# Design review: an antibody Fv against a Jiangella MafI family immunity protein

The target was a MafI family immunity protein from Jiangella, possibly a single domain of it. Its site was a helical surface with lysines at one end, acidic residues at the other, and hydrophobic side chains among them.

Target sequence: MPKQQEVVRKIVLETLMRKIEADHYPSSTMLDYIESLLTEEDIADYVALLAEHVDQDHYPSIPMLQRLLRLAA

Starting Fv: VH: EVQLVESGGGLVQPGGSLRLSCAASGFTSRFYRIHWVRQAPGKGLEWVASIKRFSLVTSYADSVKGRFTISADTSKNTAYLQMNSLRAEDTAVYYCARDISYTEILDGSGPNGDDYWGQGTLVTVSS VL: DIQMTQSPSSLSASVGDRVTITCRASQSFDISVAWYQQKPGKAPKLLIYSDDFLASGVPSRFSGSRSGTDFTLTISSLQPEDFATYYCQQDSYLPWTFGQGTKVEIK

Modelled complex:
């Protein structure tokens, strides 16, 4: 990946991660976009963040759980 | 104003143990690693270990695997380096350091050159 | 592991000289390189990150560049406070790896 594209990818990813951290119910479109930007070094923090969202919900969403299982595969 | 402060260095005999602490403050994100980097007297810099502050995933240099354990206390913004089976070649100043934030590039402020490393703590392994 | 081979290991220069320090990465993978200044008894100070971005508070006489796997730190006009040891570092992959350092001394 060209150097400028890699820097932009990291900036966008950092920004989106902070936004879903603050968003009580992040949209599936936003999560799909984040996942298109991940590399192996980013996956652990993203999975932990999604798991934190599921843990904080009194009634966790089945689509979010399915997303987590897909990322573990 | 990010700040990293190391503590726990000292004199220890070969085969002994020490625990280093890195207290971090002023971070606005949870998505970064804390690293330990050491510098033997008169020598260059050698990466030792890192931990992701949020997911707690760890990595170690081959020279310390099985002897050193890095950990973090998420409630205290503190990372620890437990050093066991210490050898004379582990003698060094140990620094903690952080990852560079890429969002600072976007807003034009850039990282402050002094904010990414602590002051260091000296570990001496000697009979 | 990505090895960083830094040259020269030392150099002598006068105030006002243009100084160039080079690091070569052992692999062609896309990496990000930082440059540090270290004075005796002090922690390393970040000068340059992501190959050519200047850290906040660092004078503009410092600049970085890359050509393939060759990375360069340039000091356009050396000042008395610039006599120090300089290290390159790749921070894209673990283990982080550093060049062996370049000591810049008074001629």
């Amino acid at each position: 990946m060209p150097k400028q594209q890699e820097v932009v990818r990291k900036i966008v990813l950092e920004t989106l991660m902070r936004k879903i951290e603050a968003d009580h119910y992040p949209s599936s479109t936003m999560l799909d976009y984040i996942e298109s930007l991940l590399t192996e070094e980013d996956i652990a923090d993203y999975v932990a963040l999604l798991a934190e969202h599921v843990d904080q919900d009194h009634y966790p969403s089945i689509p979010m759980l399915q997303r987590l299982l897909r990322l573990a595969a | 104003e990010v700040q990293l402060v190391e503590s726990g260095g000292g004199l220890v005999q070969p085969g002994g143990s020490l625990r280093l602490s890195c207290a971090a403050s002023g971070f606005t994100s949870r998505f970064y690693r804390i690293h330990w980097v050491r510098q033997a007297p008169g020598k260059g810099l050698e990466w030792v270990a890192s931990i992701k502050r949020f997911s707690l995933v760890t990595s170690y240099a081959d020279s310390v695997k099985g002897r050193f354990t890095i950990s973090a206390d998420t409630s205290k913004n503190t990372a620890y380096l437990q050093m066991n089976s210490l050898r004379a070649e582990d003698t060094a100043v140990y620094y903690c350091a952080r990852d560079i934030s890429y969002t600072e590039i976007l807003d034009g402020s850039g990282p402050n050159g002094d904010d990414y490393w602590g002051q260091g703590t000296l570990v001496t392994v000697s009979s | 592991d990505i090895q960083m081979t830094q040259s020269p290991s030392s150099l002598s220069a006068s105030v006002g000289d243009r100084v160039t320090i080079t690091c070569r990465a052992s692999q062609s993978f896309d990496i990000s390189v930082a440059w540090y200044q270290q004075k005796p008894g002090k922690a390393p100070k970040l000068l340059i990150y992501s190959d050519d971005f200047l850290a906040s508070g660092v004078p503009s006489r410092f600049s970085g560049s890359r050509s393939g796997t060759d990375f360069t730190l340039t000091i356009s006009s050396l000042q008395p406070e610039d006599f120090a040891t300089y290290y390159c570092q790749q921070d894209s992959y673990l283990p982080w790896t550093f060049g062996q350092g370049t000591k810049v001394e008074i001629k």

Numbering runs sequentially along each chain, not by an antibody scheme, and binder residues are labelled heavy or light. All structures and binding outcomes here were computed, and none was measured.

In the starting model, heavy CDR1 and CDR2 faced target Glu21, Asp45 and Glu52. Heavy CDR3 lay over target Glu14, and the light chain met target Lys3. Each mutant was built on the incumbent, the best design up to that point, and compared with it.

## 1. Light Asp30→Ser + light Ser50→Glu

The calculation was indifferent to this mutant, and the starting design remained the incumbent. Light Ser50 had only grazed target Lys3 and Val7, whereas glutamate packed against both and formed salt bridges with target Lys3 and Lys10. Light position 30 gave up a faint contact with the target's N-terminus. Light Ile31 lost its backbone hydrogen bond to target Lys3, and heavy Tyr102 left target Val7, which may have offset the new charge pairing.

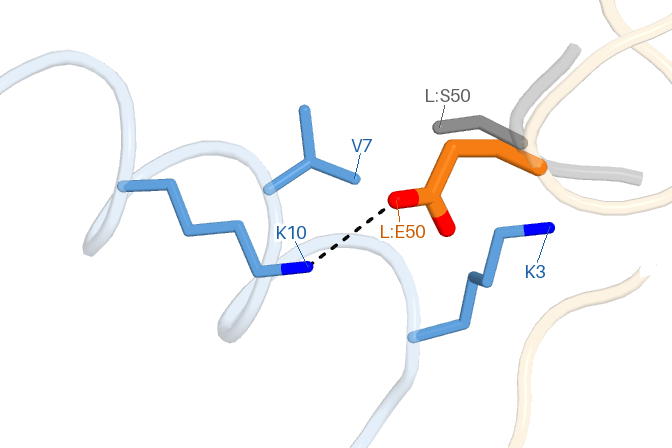
Light Ser50→Glu is shown with the old side chain in gray, the new one in orange, and target Lys3, Val7 and Lys10 in blue. Only one of the repeated predictions is pictured each time, with dashes for its possible hydrogen bonds; the description keeps to bonds found in a majority of the models.

## 2. Heavy Asn112→Ser + light Ser50→Glu

Predicted stability was essentially unchanged, so neither mutation was kept. Heavy position 112 had no lasting target contact as either residue. Light Glu50 again bridged target Lys3 and Lys10, and heavy Tyr102 again lost target Val7. Added salt bridges did not guarantee a better design.

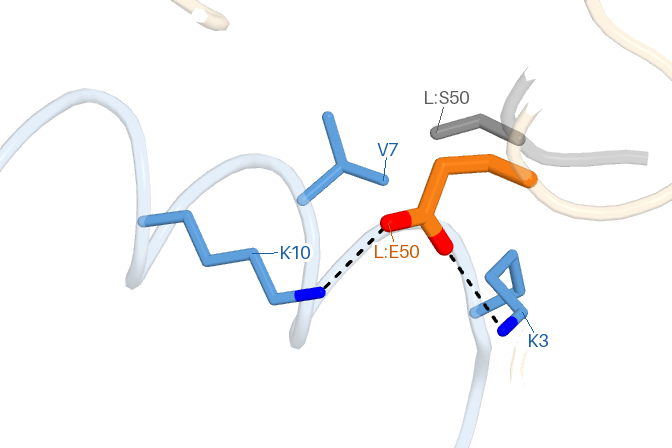
Light Ser50→Glu appears beside target Lys3, Val7 and Lys10.

## 3. Heavy Ser29→Ala + heavy Phe31→Trp

This pair was strongly disfavored by the calculation. In CDR1, heavy Ser29 had made no steady contact, but heavy Phe31 had nestled among target Met17, Glu21, Asp45 and Leu49. The mutant could not be placed reliably, so its contacts were unknown. The larger indole may have fitted that space poorly.

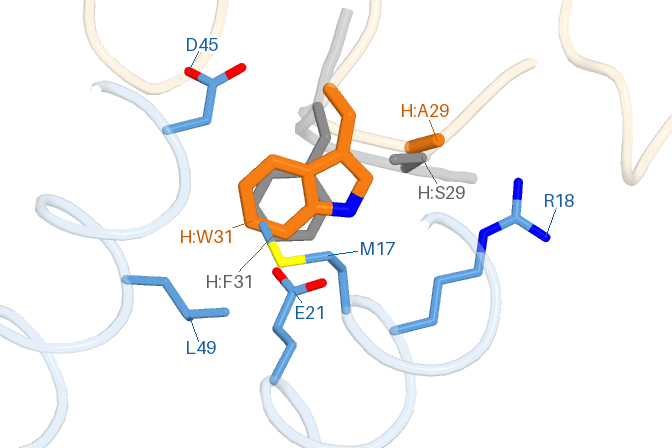
Heavy Phe31→Trp + heavy Ser29→Ala are shown with target Met17, Arg18, Glu21, Asp45 and Leu49.

## 4. Heavy Phe54→Leu + heavy Thr58→Ile + light Ser50→Glu

These mutations were predicted to stabilize the complex, and all three passed into a new incumbent. In CDR2, heavy Phe54 had rested on target Asp45, Ala48, Leu49 and Glu52, while leucine kept only Asp45 and Ala48. Heavy position 58 stayed out of steady contact. Light Glu50 packed against target Lys3 and Val7 and paired with Lys10.

Elsewhere, heavy Phe31 traded target Asp45 for Arg18, and heavy Thr103 gained target Thr15 and Arg18. Mutant 1 had made similar gains without benefit, so the heavy-chain mutations probably contributed, though neither was isolated.

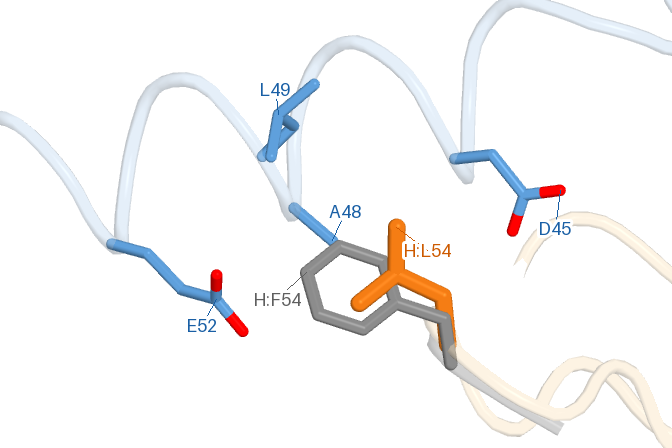
Heavy Phe54→Leu is drawn against target Asp45, Ala48, Leu49 and Glu52.

## 5. Heavy Ser55→Gly + heavy Ser101→Arg

The combination was expected to hurt badly. Heavy Ser55 had sat against target Ala44 and Asp45, hydrogen bonding to the aspartate through both backbone and hydroxyl. Heavy Ser101, in CDR3, had bonded to target Glu14. No dependable complex emerged, perhaps because both hydroxyls were gone or because arginine crowded the interface.

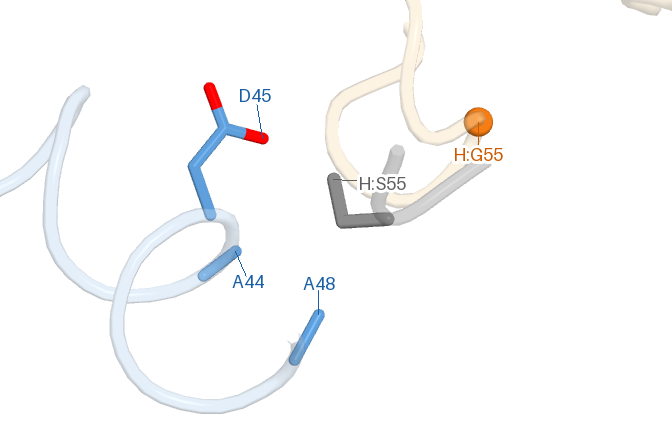
Heavy Ser55→Gly appears with target Ala44, Asp45 and Ala48.

## 6. Heavy Phe31→Met + heavy Lys52→Leu

Severe destabilization was predicted, with no trustworthy binding geometry. The ring of heavy Phe31 had contacted target Met17, Arg18, Glu21 and Leu49, and heavy Lys52 had donated a hydrogen bond to the backbone of target Glu41. Leucine's side chain cannot make that bond, and methionine is more flexible than a ring, so either mutation could have been responsible.

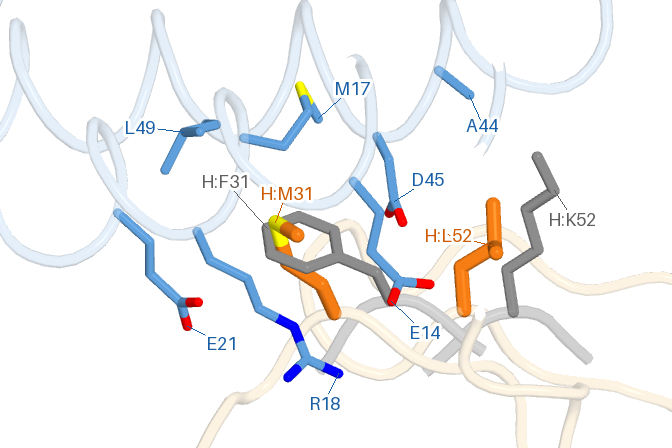
Heavy Phe31→Met + heavy Lys52→Leu are shown near target Met17, Arg18, Glu21, Asp45 and Leu49.

## 7. Heavy Arg30→Glu + heavy Phe31→His + light Asp30→Ile

The calculation heavily disfavored this mutant and left its placement uncertain. Heavy Arg30 had formed salt bridges with target Glu21 and Glu52, so a glutamate there probably met repulsion. Histidine also put a more polar ring where heavy Phe31 had covered target Met17 and Leu49. Light Asp30 had no persistent contact to lose.

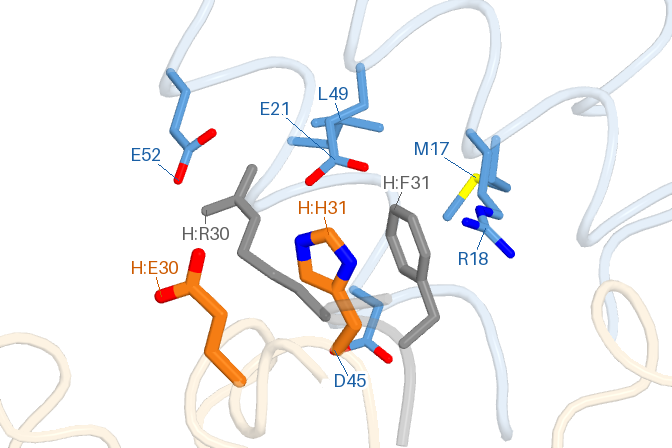
Heavy Phe31→His + heavy Arg30→Glu are laid onto the earlier design's pose near target Met17, Glu21, Leu49 and Glu52.

## 8. Heavy Ser55→Lys + heavy Val57→Pro

Together these were predicted to destabilize the complex greatly, and no reliable arrangement was found. Lysine might seem a match for target Asp45, but it probably could not reproduce the close hydrogen bonding of heavy Ser55. Heavy Val57 had merely brushed target Ala44, although proline could have distorted the loop.

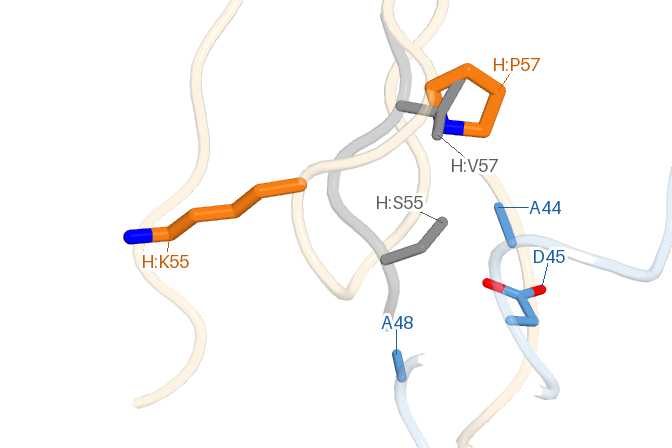
Heavy Ser55→Lys + heavy Val57→Pro are overlaid on the earlier design's pose beside target Ala44, Asp45 and Ala48.

## 9. Heavy Ser55→Asn + heavy Glu104→Leu

This mutant was sharply disfavored by the calculation, and its contacts could not be established. Asparagine can hydrogen bond, but may have been too large to replace heavy Ser55 against target Asp45. Heavy Glu104 had only skimmed target Glu14 and Arg18, yet losing its charge near the arginine could also have mattered.

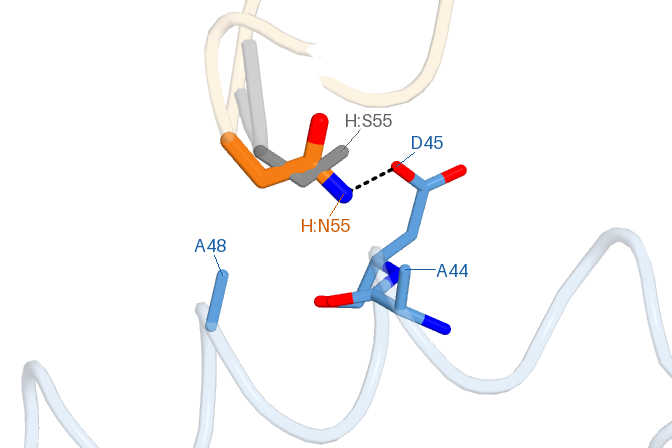
Heavy Ser55→Asn is drawn with target Ala44, Asp45 and Ala48.

## 10. Heavy Lys52→His + light Glu50→Leu

The pair was expected to do substantial harm, and it yielded no credible pose. Histidine may have been too short to reach the backbone of target Glu41 as heavy Lys52 had. Leucine removed the charge that light Glu50 had paired with target Lys10, although the starting design had managed with an uncharged serine there.

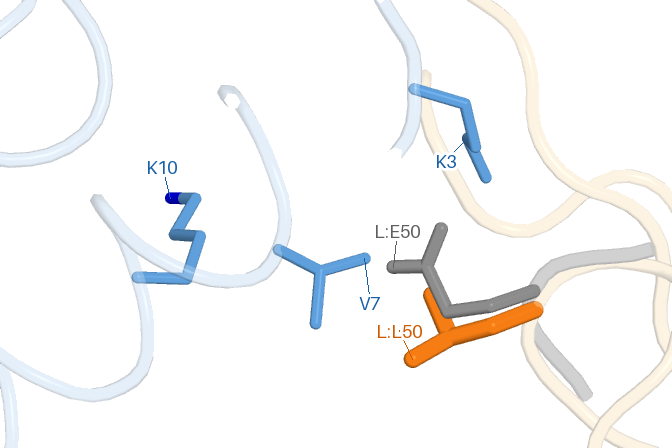
Light Glu50→Leu is shown beside target Lys3, Val7 and Lys10.

## 11. Heavy Ser55→Ala + light Phe53→Arg

The calculation disfavored this mutant, so mutant 4 stayed the incumbent. Heavy Ala55 preserved the packing against target Ala44 and Asp45 and the backbone hydrogen bond, but lacked the hydroxyl's bond to Asp45. Neighboring heavy Leu54 also lost that aspartate. Light Arg53 reached target Val7, where phenylalanine had made no steady contact. The missing hydroxyl was a plausible cause, though it was not tested alone.

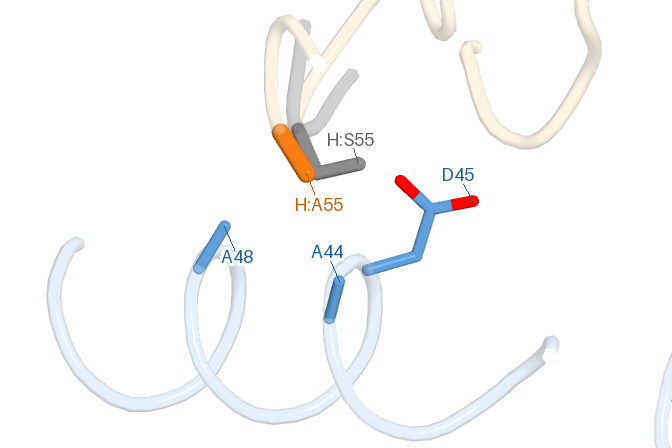
Heavy Ser55→Ala appears against target Ala44, Asp45 and Ala48.

## 12. Heavy Arg30→Asn + heavy Phe31→Ile + heavy Ser101→Lys

These mutations were expected neither to help nor to hurt, and were not carried forward. Heavy Asn30 made a backbone hydrogen bond to target Glu21 in place of arginine's salt bridges. Heavy Ile31 kept target Met17 and Glu21 but lost Arg18 and Leu49. Heavy Lys101 scarcely met target Glu14, to which serine had bonded, while heavy Tyr102 regained target Val7. The contacts did not explain why so many losses were tolerated.

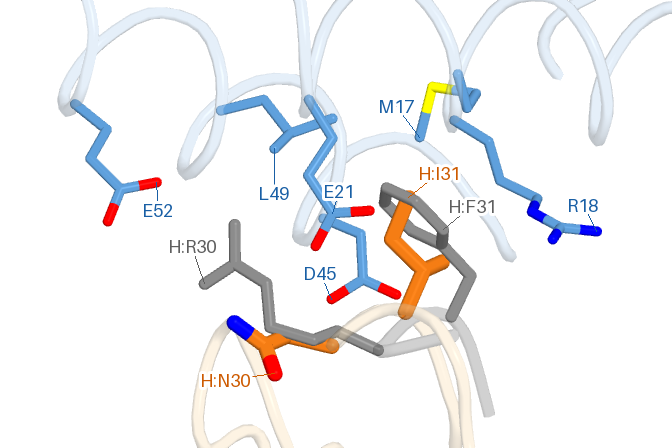
Heavy Phe31→Ile + heavy Arg30→Asn are shown with target Met17, Arg18, Glu21, Leu49 and Glu52.

## 13. Heavy Ser55→Asp + heavy Thr103→Val

A large loss of stability was predicted, leaving the binding mode unresolved. Aspartate at heavy position 55 would have faced the like charge of target Asp45. Valine resembles threonine in shape but lacks the hydroxyl through which heavy Thr103 had bonded to target Glu14 and Arg18. Either change might have sufficed.

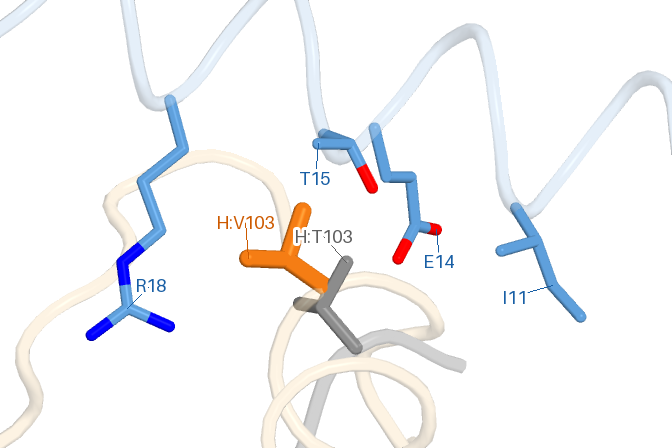
Heavy Thr103→Val is drawn among target Ile11, Glu14, Thr15 and Arg18.

## 14. Heavy Tyr102→Gly + light Asp51→Glu

This mutant was expected to hurt binding and was dropped. Heavy Gly102 retained the backbone hydrogen bond to target Glu14 but lost the ring's packing against target Lys10 and Ile11. Light Glu51 formed a salt bridge with target Lys3, which aspartate had simply rested against. That bridge apparently did not repay the lost packing or added loop flexibility.

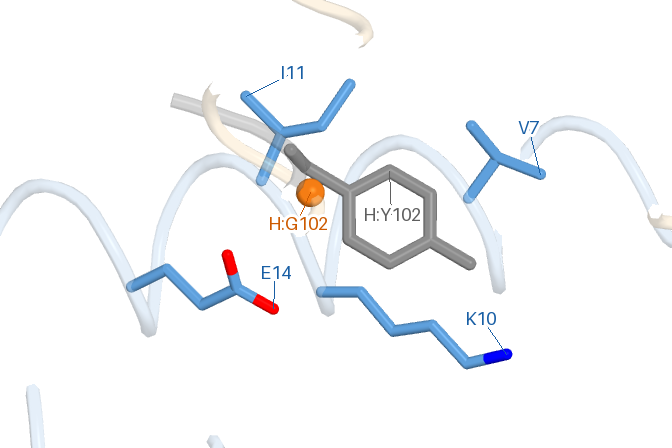
Heavy Tyr102→Gly appears with target Val7, Lys10, Ile11 and Glu14.

## 15. Heavy Ile105→Pro + heavy Asn112→Ser

The calculation strongly favored this mutant, which became the incumbent. Neither CDR3 position held a steady target contact before or after, but CDR1 rearranged. Heavy Ser29 gained packing against target Arg18 and a hydrogen bond to Glu21, and heavy Arg30 added a backbone bond to the same glutamate. Heavy Phe31 left target Arg18, Glu21 and Leu49.

Proline restricts the backbone and may have held CDR3 in a useful shape. Heavy Asn112→Ser had brought no evident benefit in mutant 2, but that was a different background, so proline could not take sole credit.

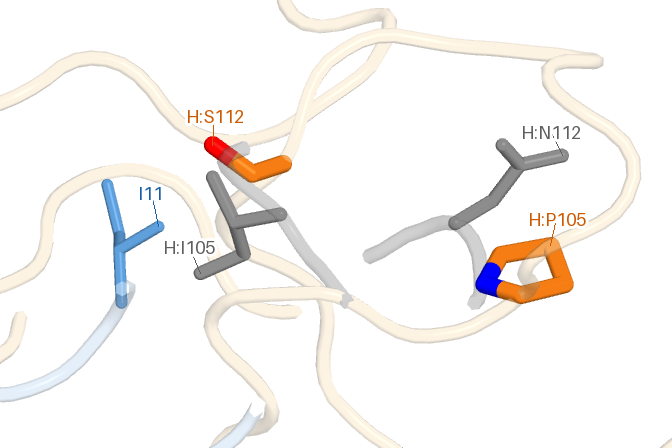
Heavy Ile105→Pro + heavy Asn112→Ser are shown with target Ile11, the old binder laid onto the new pose.

## 16. Heavy Thr28→Val + heavy Arg30→Leu + heavy Thr103→Asp

These changes were predicted to destabilize the complex severely, and no pose could be trusted. Valine could not supply heavy Thr28's hydrogen bond to target Arg18, nor leucine the salt bridges from heavy Arg30 to target Glu21 and Glu52. Heavy Asp103 may also have repelled target Glu14, threonine's former partner.

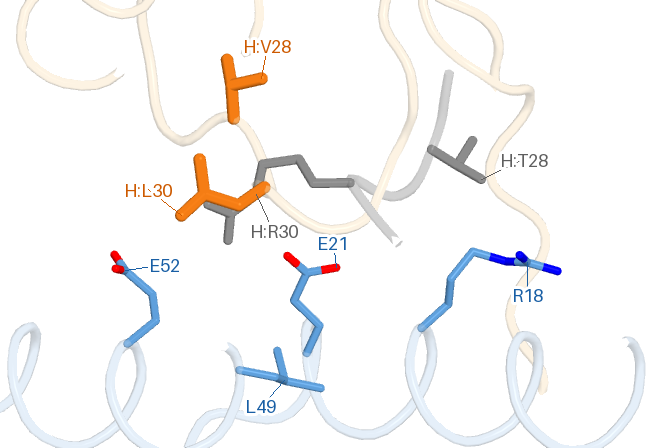
Heavy Arg30→Leu + heavy Thr28→Val are drawn near target Arg18, Glu21, Leu49 and Glu52.

## 17. Heavy Leu54→Phe + heavy Thr103→Gly + heavy Leu106→Asp

The calculation strongly disfavored this set and gave it no convincing placement. Heavy Leu54 had lain against target Asp45 and Leu49, while heavy Leu106 had only glanced off target Arg18. Because the starting design had accommodated heavy Phe54, suspicion fell more on CDR3. There, glycine removed the heavy Thr103 side chain that had contacted target Ile11 and bonded to Glu14 and Arg18.

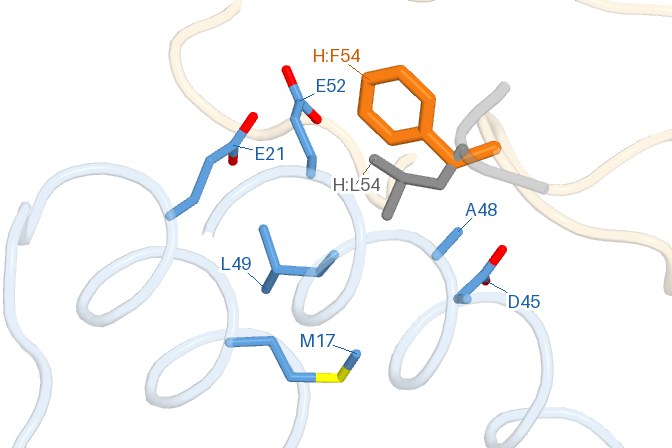
Heavy Leu54→Phe is shown near target Asp45, Ala48, Leu49 and Glu52.

## The final design and what the target wanted

Mutant 15 was the best design overall, strongly favored over the start by the calculation and modelled with a confident interface. It carried heavy Phe54→Leu + heavy Thr58→Ile + heavy Ile105→Pro + heavy Asn112→Ser + light Ser50→Glu.

Final Fv: VH: EVQLVESGGGLVQPGGSLRLSCAASGFTSRFYRIHWVRQAPGKGLEWVASIKRLSLVISYADSVKGRFTISADTSKNTAYLQMNSLRAEDTAVYYCARDISYTEPLDGSGPSGDDYWGQGTLVTVSS VL: DIQMTQSPSSLSASVGDRVTITCRASQSFDISVAWYQQKPGKAPKLLIYEDDFLASGVPSRFSGSRSGTDFTLTISSLQPEDFATYYCQQDSYLPWTFGQGTKVEIK

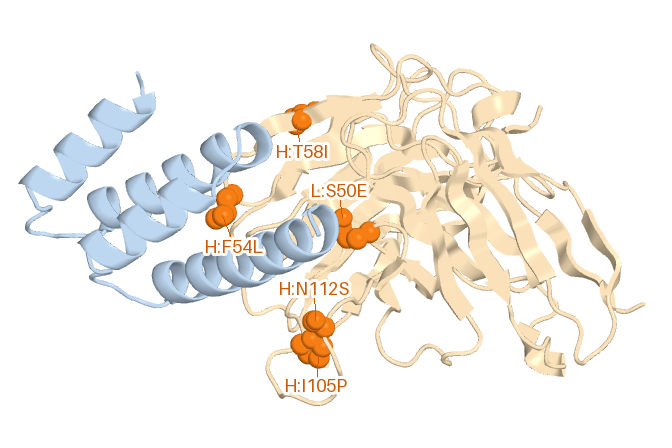
The final complex is shown with the target in pale blue, the binder in pale orange, and side chains that differ from the start as orange spheres.

Because mutations always came in groups, preferences at single positions remained inferences. The predictions favored small hydroxyl side chains against the target's carboxylates: heavy Ser55 at target Asp45, and heavy Thr103 at target Glu14 and nearby Arg18. They also favored an aromatic ring at heavy 102 over target Lys10 and Ile11, and lysine at heavy 52 reaching the backbone of target Glu41. Heavy 31 accepted phenylalanine or isoleucine against target Met17, and heavy 30 accepted arginine or asparagine beside target Glu21. Acidic light residues 50 and 51 complemented target Lys3 and Lys10, though extra salt bridges there brought no clear gain. The largest predicted advance came with proline and serine at heavy 105 and 112, outside direct contact.

The predictions argued against replacing heavy Lys52, Ser55 or Thr103, removing the ring of heavy Tyr102, or putting tryptophan, methionine or histidine at heavy 31. They also favored keeping acidic side chains out of heavy 30, 55 and 103, where the target presented acids of its own.